Binding the ATP synthase epsilon chain with a nanobody

How does one loop hold a surface where oily side chains lie right beside charged ones? This site on the ATP synthase epsilon chain is mostly beta strand, with valines and phenylalanines set among acidic residues and an arginine. A binder has to cover the former while leaving the latter either a partner or access to water.

The target sequence is: MAESSEHALDVEIVAADHFVWSGAASLVKAKTSDGDIGIMPGHSPVLAILAAGELSIVPLEGNRIEVSVDGGFFSVESNRVVIVADNANVVSGVTSAGTR

The starting nanobody is: EVQLVESGGGLVQAGGSLRLFCAASGFTFSSYNMAWLRQAPGKRREWVAYIDSDGSTDYADSVRDRFTISRDNAKNTVSLQMNSLKPEDTAIYFCAASNSIFGFLKYIPGYYRHWGQGTQVTVSS

A model of the two together, with the target as the first chain:
Amino acid sequence: MAESSEHALDVEIVAADHFVWSGAASLVKAKTSDGDIGIMPGHSPVLAILAAGELSIVPLEGNRIEVSVDGGFFSVESNRVVIVADNANVVSGVTSAGTR
Amino acid sequence: EVQLVESGGGLVQAGGSLRLFCAASGFTFSSYNMAWLRQAPGKRREWVAYIDSDGSTDYADSVRDRFTISRDNAKNTVSLQMNSLKPEDTAIYFCAASNSIFGFLKYIPGYYRHWGQGTQVTVSS
Repeated sequence: MAESSEHALDVEIVAADHFVWSGAASLVKAKTSDGDIGIMPGHSPVLAILAAGELSIVPLEGNRIEVSVDGGFFSVESNRVVIVADNANVVSGVTSAGTR
Repeated sequence: EVQLVESGGGLVQAGGSLRLFCAASGFTFSSYNMAWLRQAPGKRREWVAYIDSDGSTDYADSVRDRFTISRDNAKNTVSLQMNSLKPEDTAIYFCAASNSIFGFLKYIPGYYRHWGQGTQVTVSS
């Protein structure tokens, strides 16, 4: 299986009891325990603790998405981004699932 | 439309066996990881068994050596053979599917994108 595109992040957001969103994106912004971080394609590996607040995702197609999280973790590697939170909800943007 | 439809549930005495089936449609079945989860009355949904797209399997400790998950990519089905059933196996059993590349999350319900409506299994003592 080919890795994610050099021009896109493969993003997946899950909560403990439900799937939240997935899709291709050009940018993910998140609040971490060490400060804010912006992830674009080609970013170095990162593992960070999410601070409570909102994530921002710029998908390749569609409007910017804001997701409220209550904490969790955020992992980046090889243009693959996973966000795992105990609770997470889309608060603005496209409400349709980015499932495939 | 994605659908997962479970069947084969029922009432069985302790020590008995049941085989559950899950018929899948609306997605490329062979590329998805499949699982069974269950929910006993008053409890949270818990992971039971998992089979990835390559056929590798994993099981919850409480069912290891008693339950066997299998898939048939030609028929788009997943099955769960349940042997040596105990009253504590009583639950609604759900078929679930995910195409996530983050398989280490397979233990949590949020990993799964598609769910069936469930089939009841009741084990009497």

Every structure and binding outcome here comes from computation, and none has been measured. Numbering runs sequentially along each chain and follows no antibody scheme.

The starting nanobody meets the target through its CDR3 loop. Binder S100 hydrogen-bonds to target E12, and binder G110 pairs backbone to backbone with target A16. Binder I101, F102, F104, L105, P109 and R113 supply the other contacts. Each mutant is compared with the parent sequence, meaning the best design so far, and every substitution is in the binder.

1. True or false: Y32W/N99E/R113L would boost affinity for the target. False; predicted affinity goes down, and the parent sequence stays. Binder R113 forms a salt bridge with target E12 and rests against target F19, whereas leucine keeps only the ring contact. Positions 32, in CDR1, and 99 have no lasting target contact before or after, so the lost charge pair is a plausible cause, though it is not tested alone.

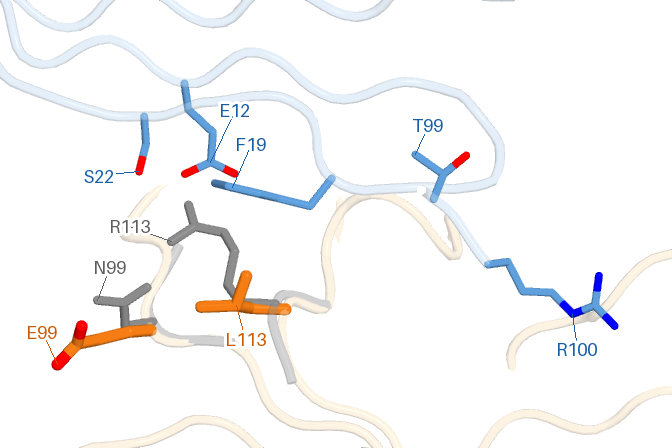
R113L and N99E near target E12, F19 and S22, with old side chains gray, new ones orange and target residues blue. Each close-up shows one of several predicted models, with close polar atoms joined by dashes; a bond that most other predictions lack is treated as absent in the text.

2. Does S100N/F104V compromise recognition of the target? Yes, predicted recognition suffers, and the mutant is set aside. In the parent sequence, S100 hydrogen-bonds to target E12 and F104 lies against target F73. The mutant cannot be placed reliably, so we can only infer that asparagine fits the serine's space poorly, or that valine is too short to replace a ring.

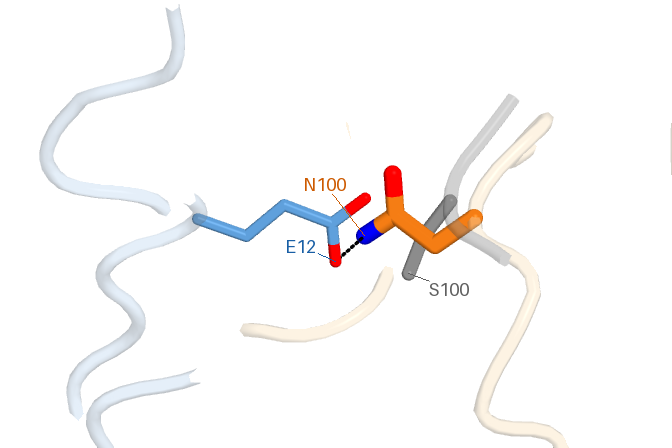
S100N beside target E12.

3. So if I introduce F104W/I108P, does binding go down? Yes, it is predicted to drop, and neither substitution is kept. Tryptophan retains target F73 and adds V82, while proline settles against target A16, which isoleucine only grazes. These gains do not explain the loss; perhaps proline constrains the loop unfavorably.

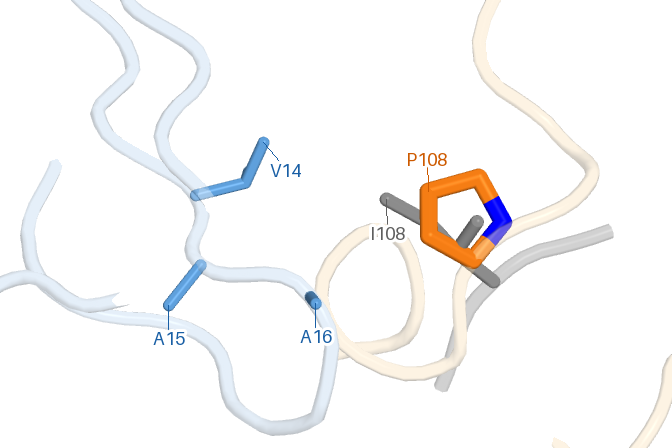
I108P beside target V14, A15 and A16.

4. If the binder carried I101Q/G103P/Y111S, would its binding get stronger? No, computed binding stays about the same, so the parent sequence stands. Q101 trades packing against target R80 for a hydrogen bond to it, position 103 stays clear of the target, and S111 comes to brush target E12 and V14. Elsewhere, binder F104 gains target V82 and binder I108 gains target A16 and V84, while binder L105 and P109 release target V84 and D17. The gains and losses may simply cancel.

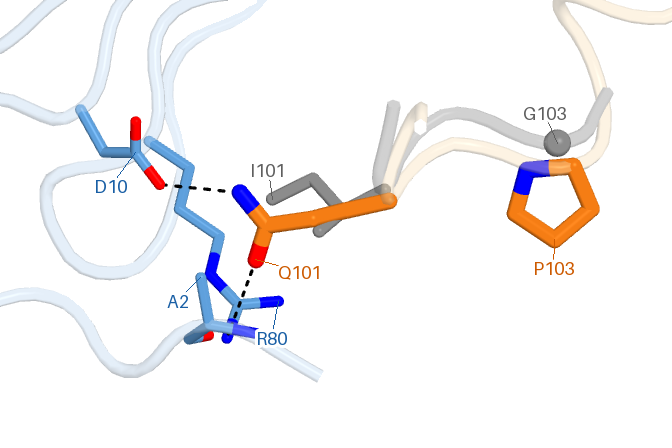
I101Q and G103P with target D10 and R80.

5. If the P109T/R113E mutant were made, would it lose grip on the target? Yes, its predicted grip loosens sharply, with no dependable bound arrangement, and it is dropped. The substitutions remove the proline resting on target D17 and reverse the charge that pairs with target E12. Repulsion between acids is a reasonable suspect, although losing proline's rigidity could also matter.

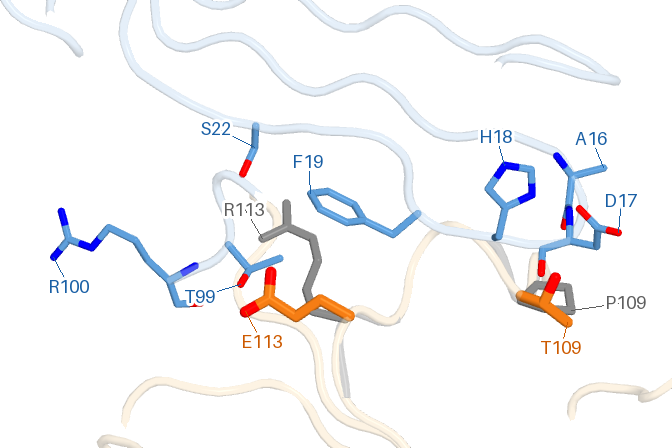
R113E and P109T, laid onto the parent's pose, near target D17 and F19.

6. Could N99Y/I108T give the binder a tighter hold? No, the modelled hold is far looser, and the parent sequence remains. Binder N99 has no persistent target contact, and binder I108 only skims target V14, A15 and A16. Those contacts do not account for so large a loss, and the mutant offers no trustworthy complex to inspect.

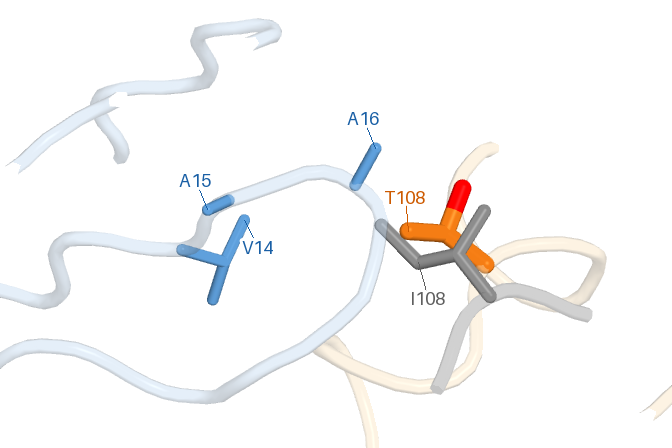
I108T with target V14, A15 and A16.

7. True or false: G110S/R113E would raise affinity. False; predicted affinity falls steeply, and this mutant, whose placement is uncertain, is discarded. Glycine allows backbone shapes that other residues resist, so serine may disturb the backbone hydrogen bond to target A16. But the charge reversal at binder 113 is here again, and we cannot separate the two.

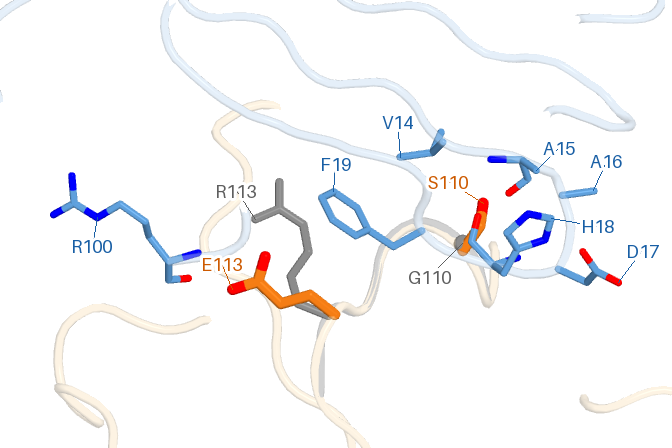
G110S and R113E, overlaid on the parent's pose, near target A16 and F19.

8. Does I101Q/F102Y/I108R compromise recognition? No, predicted recognition improves, and this becomes the parent sequence. Q101 keeps isoleucine's packing against target R80 and adds hydrogen bonds to target D10 and R80. Y102 covers target E12 and V82 as phenylalanine does, but gives up R80. Where I108 hardly reaches the surface, R108 lies along target A16 and V84, hydrogen-bonds to the backbone of A85 and forms a salt bridge with D86. Arginine's oily stem and charged tip seem well matched to that patch, though the three substitutions share the credit.

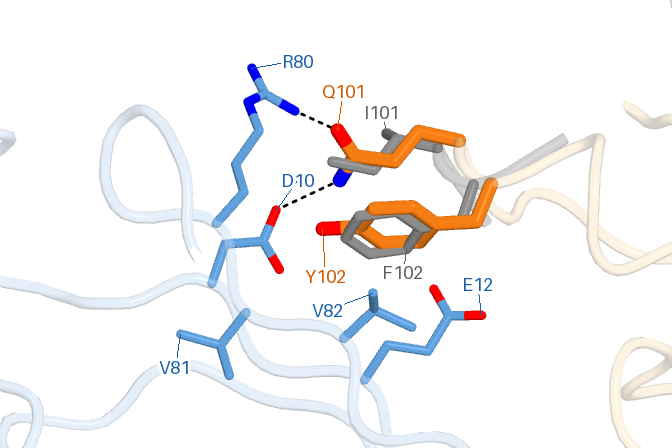
F102Y and I101Q with target D10, E12, R80 and V82.

9. So if I introduce S100H/F104M/R108D, does binding go down? Yes, computed binding drops a long way, and nothing carries forward. With no credible complex, we reason from the parent sequence. Aspartate would put an acid where arginine pairs with target D86, histidine may crowd the serine's place at target E12, and methionine removes the ring lying against target F73.

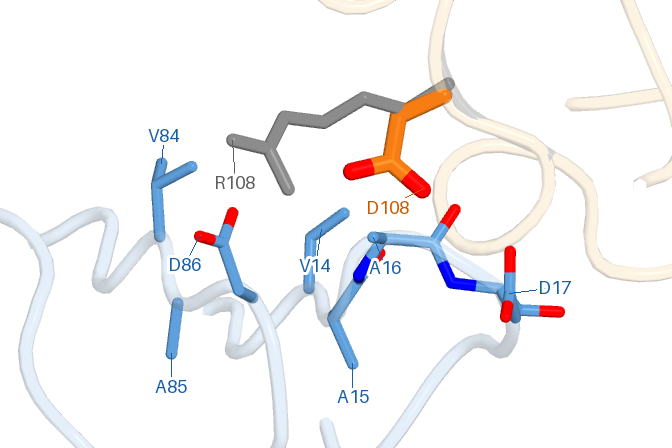
R108D, laid onto the parent's pose, near target A16, V84, A85 and D86.

10. If the binder carried S100K/Y102G, would binding get stronger? No, it is expected to weaken greatly, so the parent sequence is retained. Lysine near target E12 sounds attractive, yet no settled binding mode emerges. It may be too long to replace serine's short hydrogen bond, while glycine strips away the ring covering target E12 and V82.

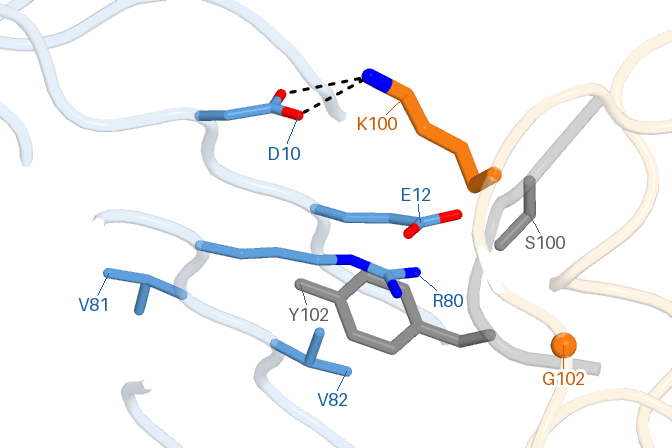
Y102G and S100K with target E12, R80 and V82.

11. If the Y102F/G110L/R113E mutant were made, would it lose grip? Yes, its modelled grip loosens severely, its position is unresolved, and it is not kept. Phenylalanine at 102 already covers target E12 and V82 in the starting design, so suspicion falls on the other two. In this parent sequence, G110 makes backbone hydrogen bonds with target A16 and F19, leaving perhaps little room for leucine. Binder R113 now only leans on target F19, so a broken salt bridge cannot be the explanation, though an acid may still be unwelcome there.

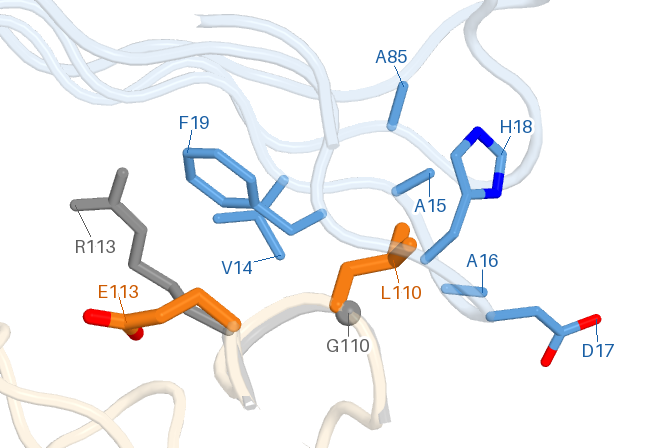
G110L and R113E, overlaid on the parent's pose, near target A16, D17 and F19.

12. Could F104W/R113K give a tighter hold? Yes, the predicted hold is tighter, and both substitutions enter the parent sequence. Tryptophan spans target F73 and V82, where phenylalanine meets only F73, and lysine preserves arginine's contact with target F19. Broader hydrophobic cover is the likelier reason, although neither change is isolated. It also suggests that proline was the trouble in mutant 3.

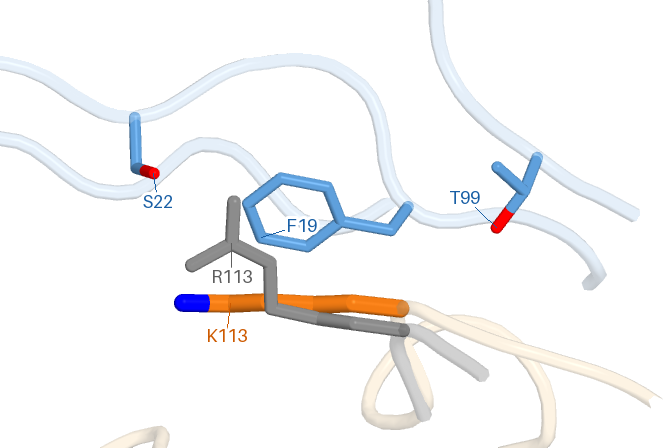
R113K with target F19, S22 and T99.

13. True or false: W104F/R108K would boost affinity. False; computed affinity goes down, and W104 and R108 stay. The smaller ring loses target V82 and scarcely meets F73. Lysine keeps the positive charge, yet loses the salt bridge to target D86 and the hydrogen bond to A85, and only grazes A16 and V84. Charge alone apparently cannot reproduce the contacts of arginine's broad guanidinium group.

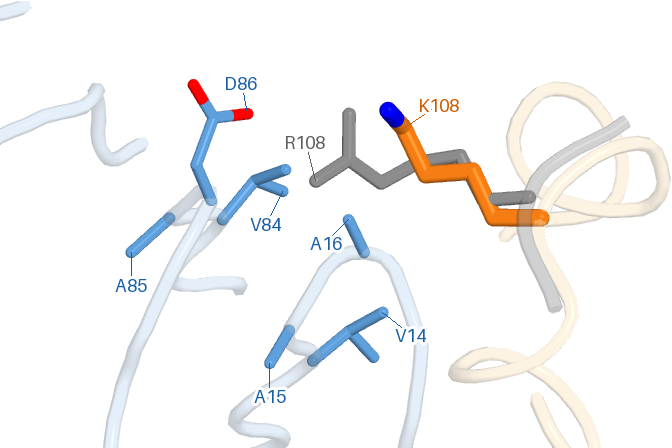
R108K with target A16, V84, A85 and D86.

14. Does G103P/Y111S compromise recognition? No, recognition is predicted to improve, and this is the new parent sequence. Position 103 still makes no lasting target contact, and S111 lightly brushes target V14 and F19, where tyrosine brushes V14. Binder W104 gains target V84, while binder Q101 loses its hydrogen bond to target R80, and binder L105 and P109 leave target V84 and D17. The contacts give no clear explanation, so a change in loop shape is only a guess. The same pair brings no gain alongside I101Q in mutant 4, suggesting that its value depends on its neighbors.

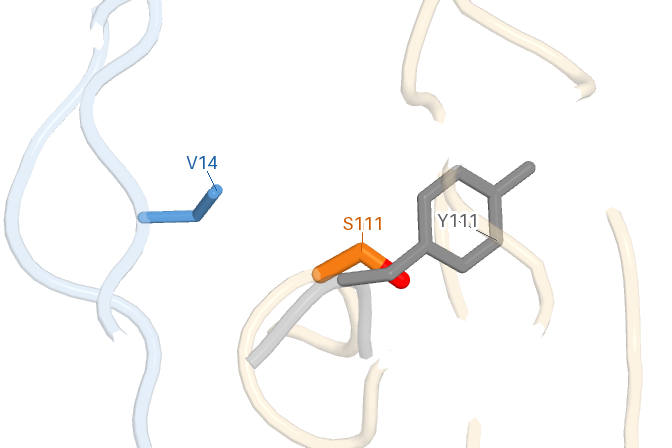
Y111S beside target V14.

15. So if I introduce S100R/Y112L/K113Q, does binding go down? Yes, predicted binding drops heavily, leaving no reliable complex, and the parent sequence holds. Binder Y112 only skims target F19, but binder K113 lies against that ring and hydrogen-bonds to target S22. Glutamine may serve less well there, and arginine may be too bulky for the serine's place at target E12.

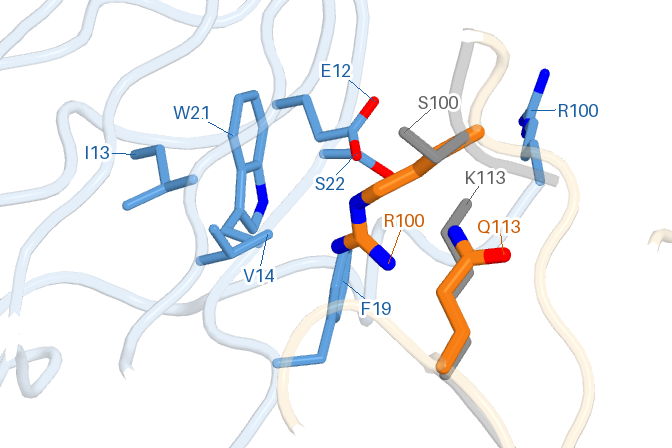
K113Q and S100R, laid onto the parent's pose, near target E12, F19 and S22.

16. If the binder carried Y102F/R108Y, would binding get stronger? No, it is predicted to weaken drastically, and the mutant, which cannot be positioned with confidence, is passed over. Position 102 loses just a hydroxyl. Position 108 loses an arginine that bonds to the backbone of target A15 and A85, covers A16 and V84, and pairs with D86. A rigid, neutral ring probably cannot do all of that.

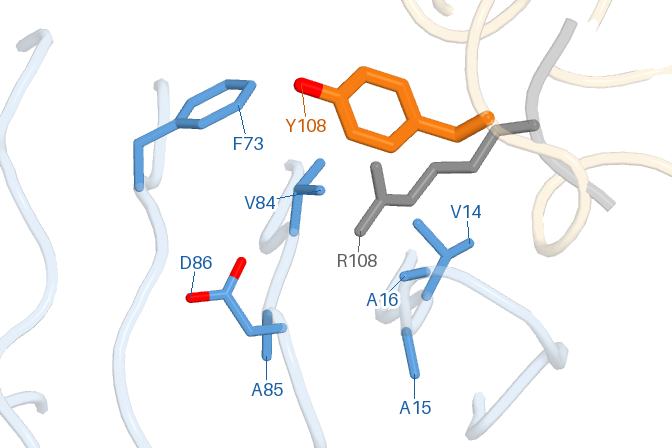
R108Y with target A15, A16, V84, A85 and D86.

17. If the R108K/G110R mutant were made, would it lose grip? Yes, its computed grip is much looser, and neither substitution is adopted. Its bound geometry is uncertain, but mutant 13 shows lysine failing to keep the links to target A85 and D86. A large side chain at binder 110 may also pry the backbone away from target A16 and F19.

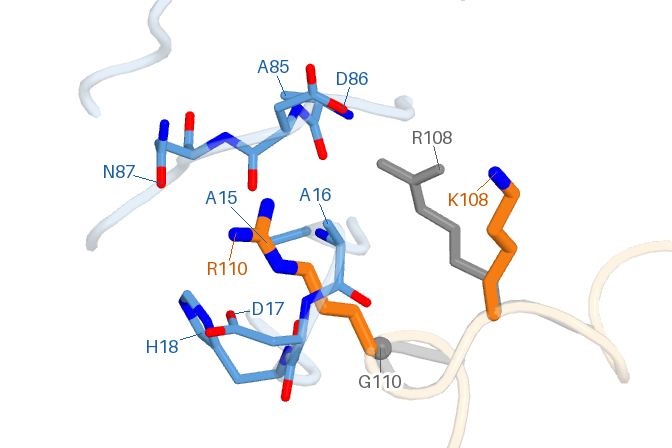
R108K and G110R, overlaid on the parent's pose, near target A16, D17, A85 and D86.

18. Could Y102E/K113E give the binder a tighter hold? No, the expected hold is far looser, with no convincing fit, and the parent sequence is unchanged. One glutamate replaces the ring over target E12 and V82, and the other replaces the lysine meeting target F19 and S22. Lost packing and added negative charge on an already acidic surface are both plausible causes.

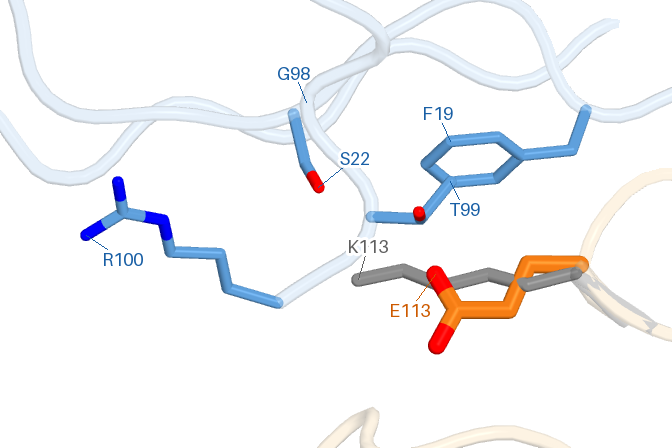
K113E, laid onto the parent's pose, near target F19 and S22.

The best design overall is mutant 14, which carries I101Q/F102Y/G103P/F104W/I108R/Y111S/R113K relative to the start. It is predicted to bind far better than the starting nanobody, with moderate confidence in the modelled interface.

Its sequence is: EVQLVESGGGLVQAGGSLRLFCAASGFTFSSYNMAWLRQAPGKRREWVAYIDSDGSTDYADSVRDRFTISRDNAKNTVSLQMNSLKPEDTAIYFCAASNSQYPWLKYRPGSYKHWGQGTQVTVSS

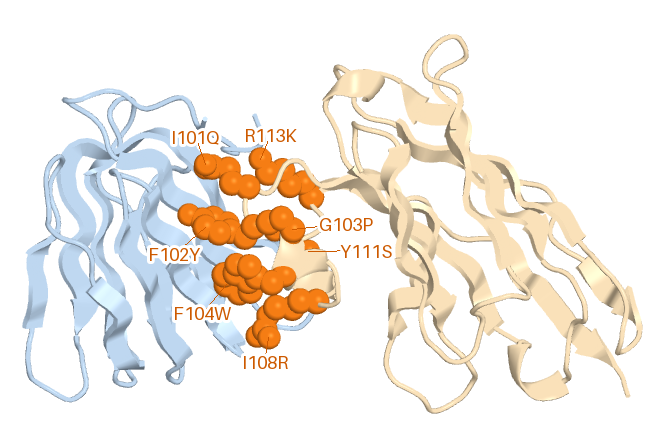
The whole final complex, with the target pale blue, the binder pale orange and side chains that differ from the start as orange spheres.

So what does this target want? The predictions favor a CDR3 with aromatic rings over the hydrophobic strands: tyrosine at 102 across target E12 and V82, and tryptophan at 104 across target F73, V82 and V84, with binder L105 covering target V14. Around them, they favor polar partners of suitable reach: serine at 100 for target E12, glutamine at 101 for target D10, arginine at 108 for target D86 and the nearby backbone, and a long basic side chain such as lysine at 113 for target F19 and S22. Glycine at 110 appears to let the two backbones pair, while proline at 103 and serine at 111 help together in a suitable loop.

The predictions disfavor mutants with acids at binder 102, 108 or 113, larger residues at 100 or 110, no ring at 102 or 104, or lysine or tyrosine in place of arginine at 108. Because every mutant changes several residues at once, each of these preferences is an inference from combinations.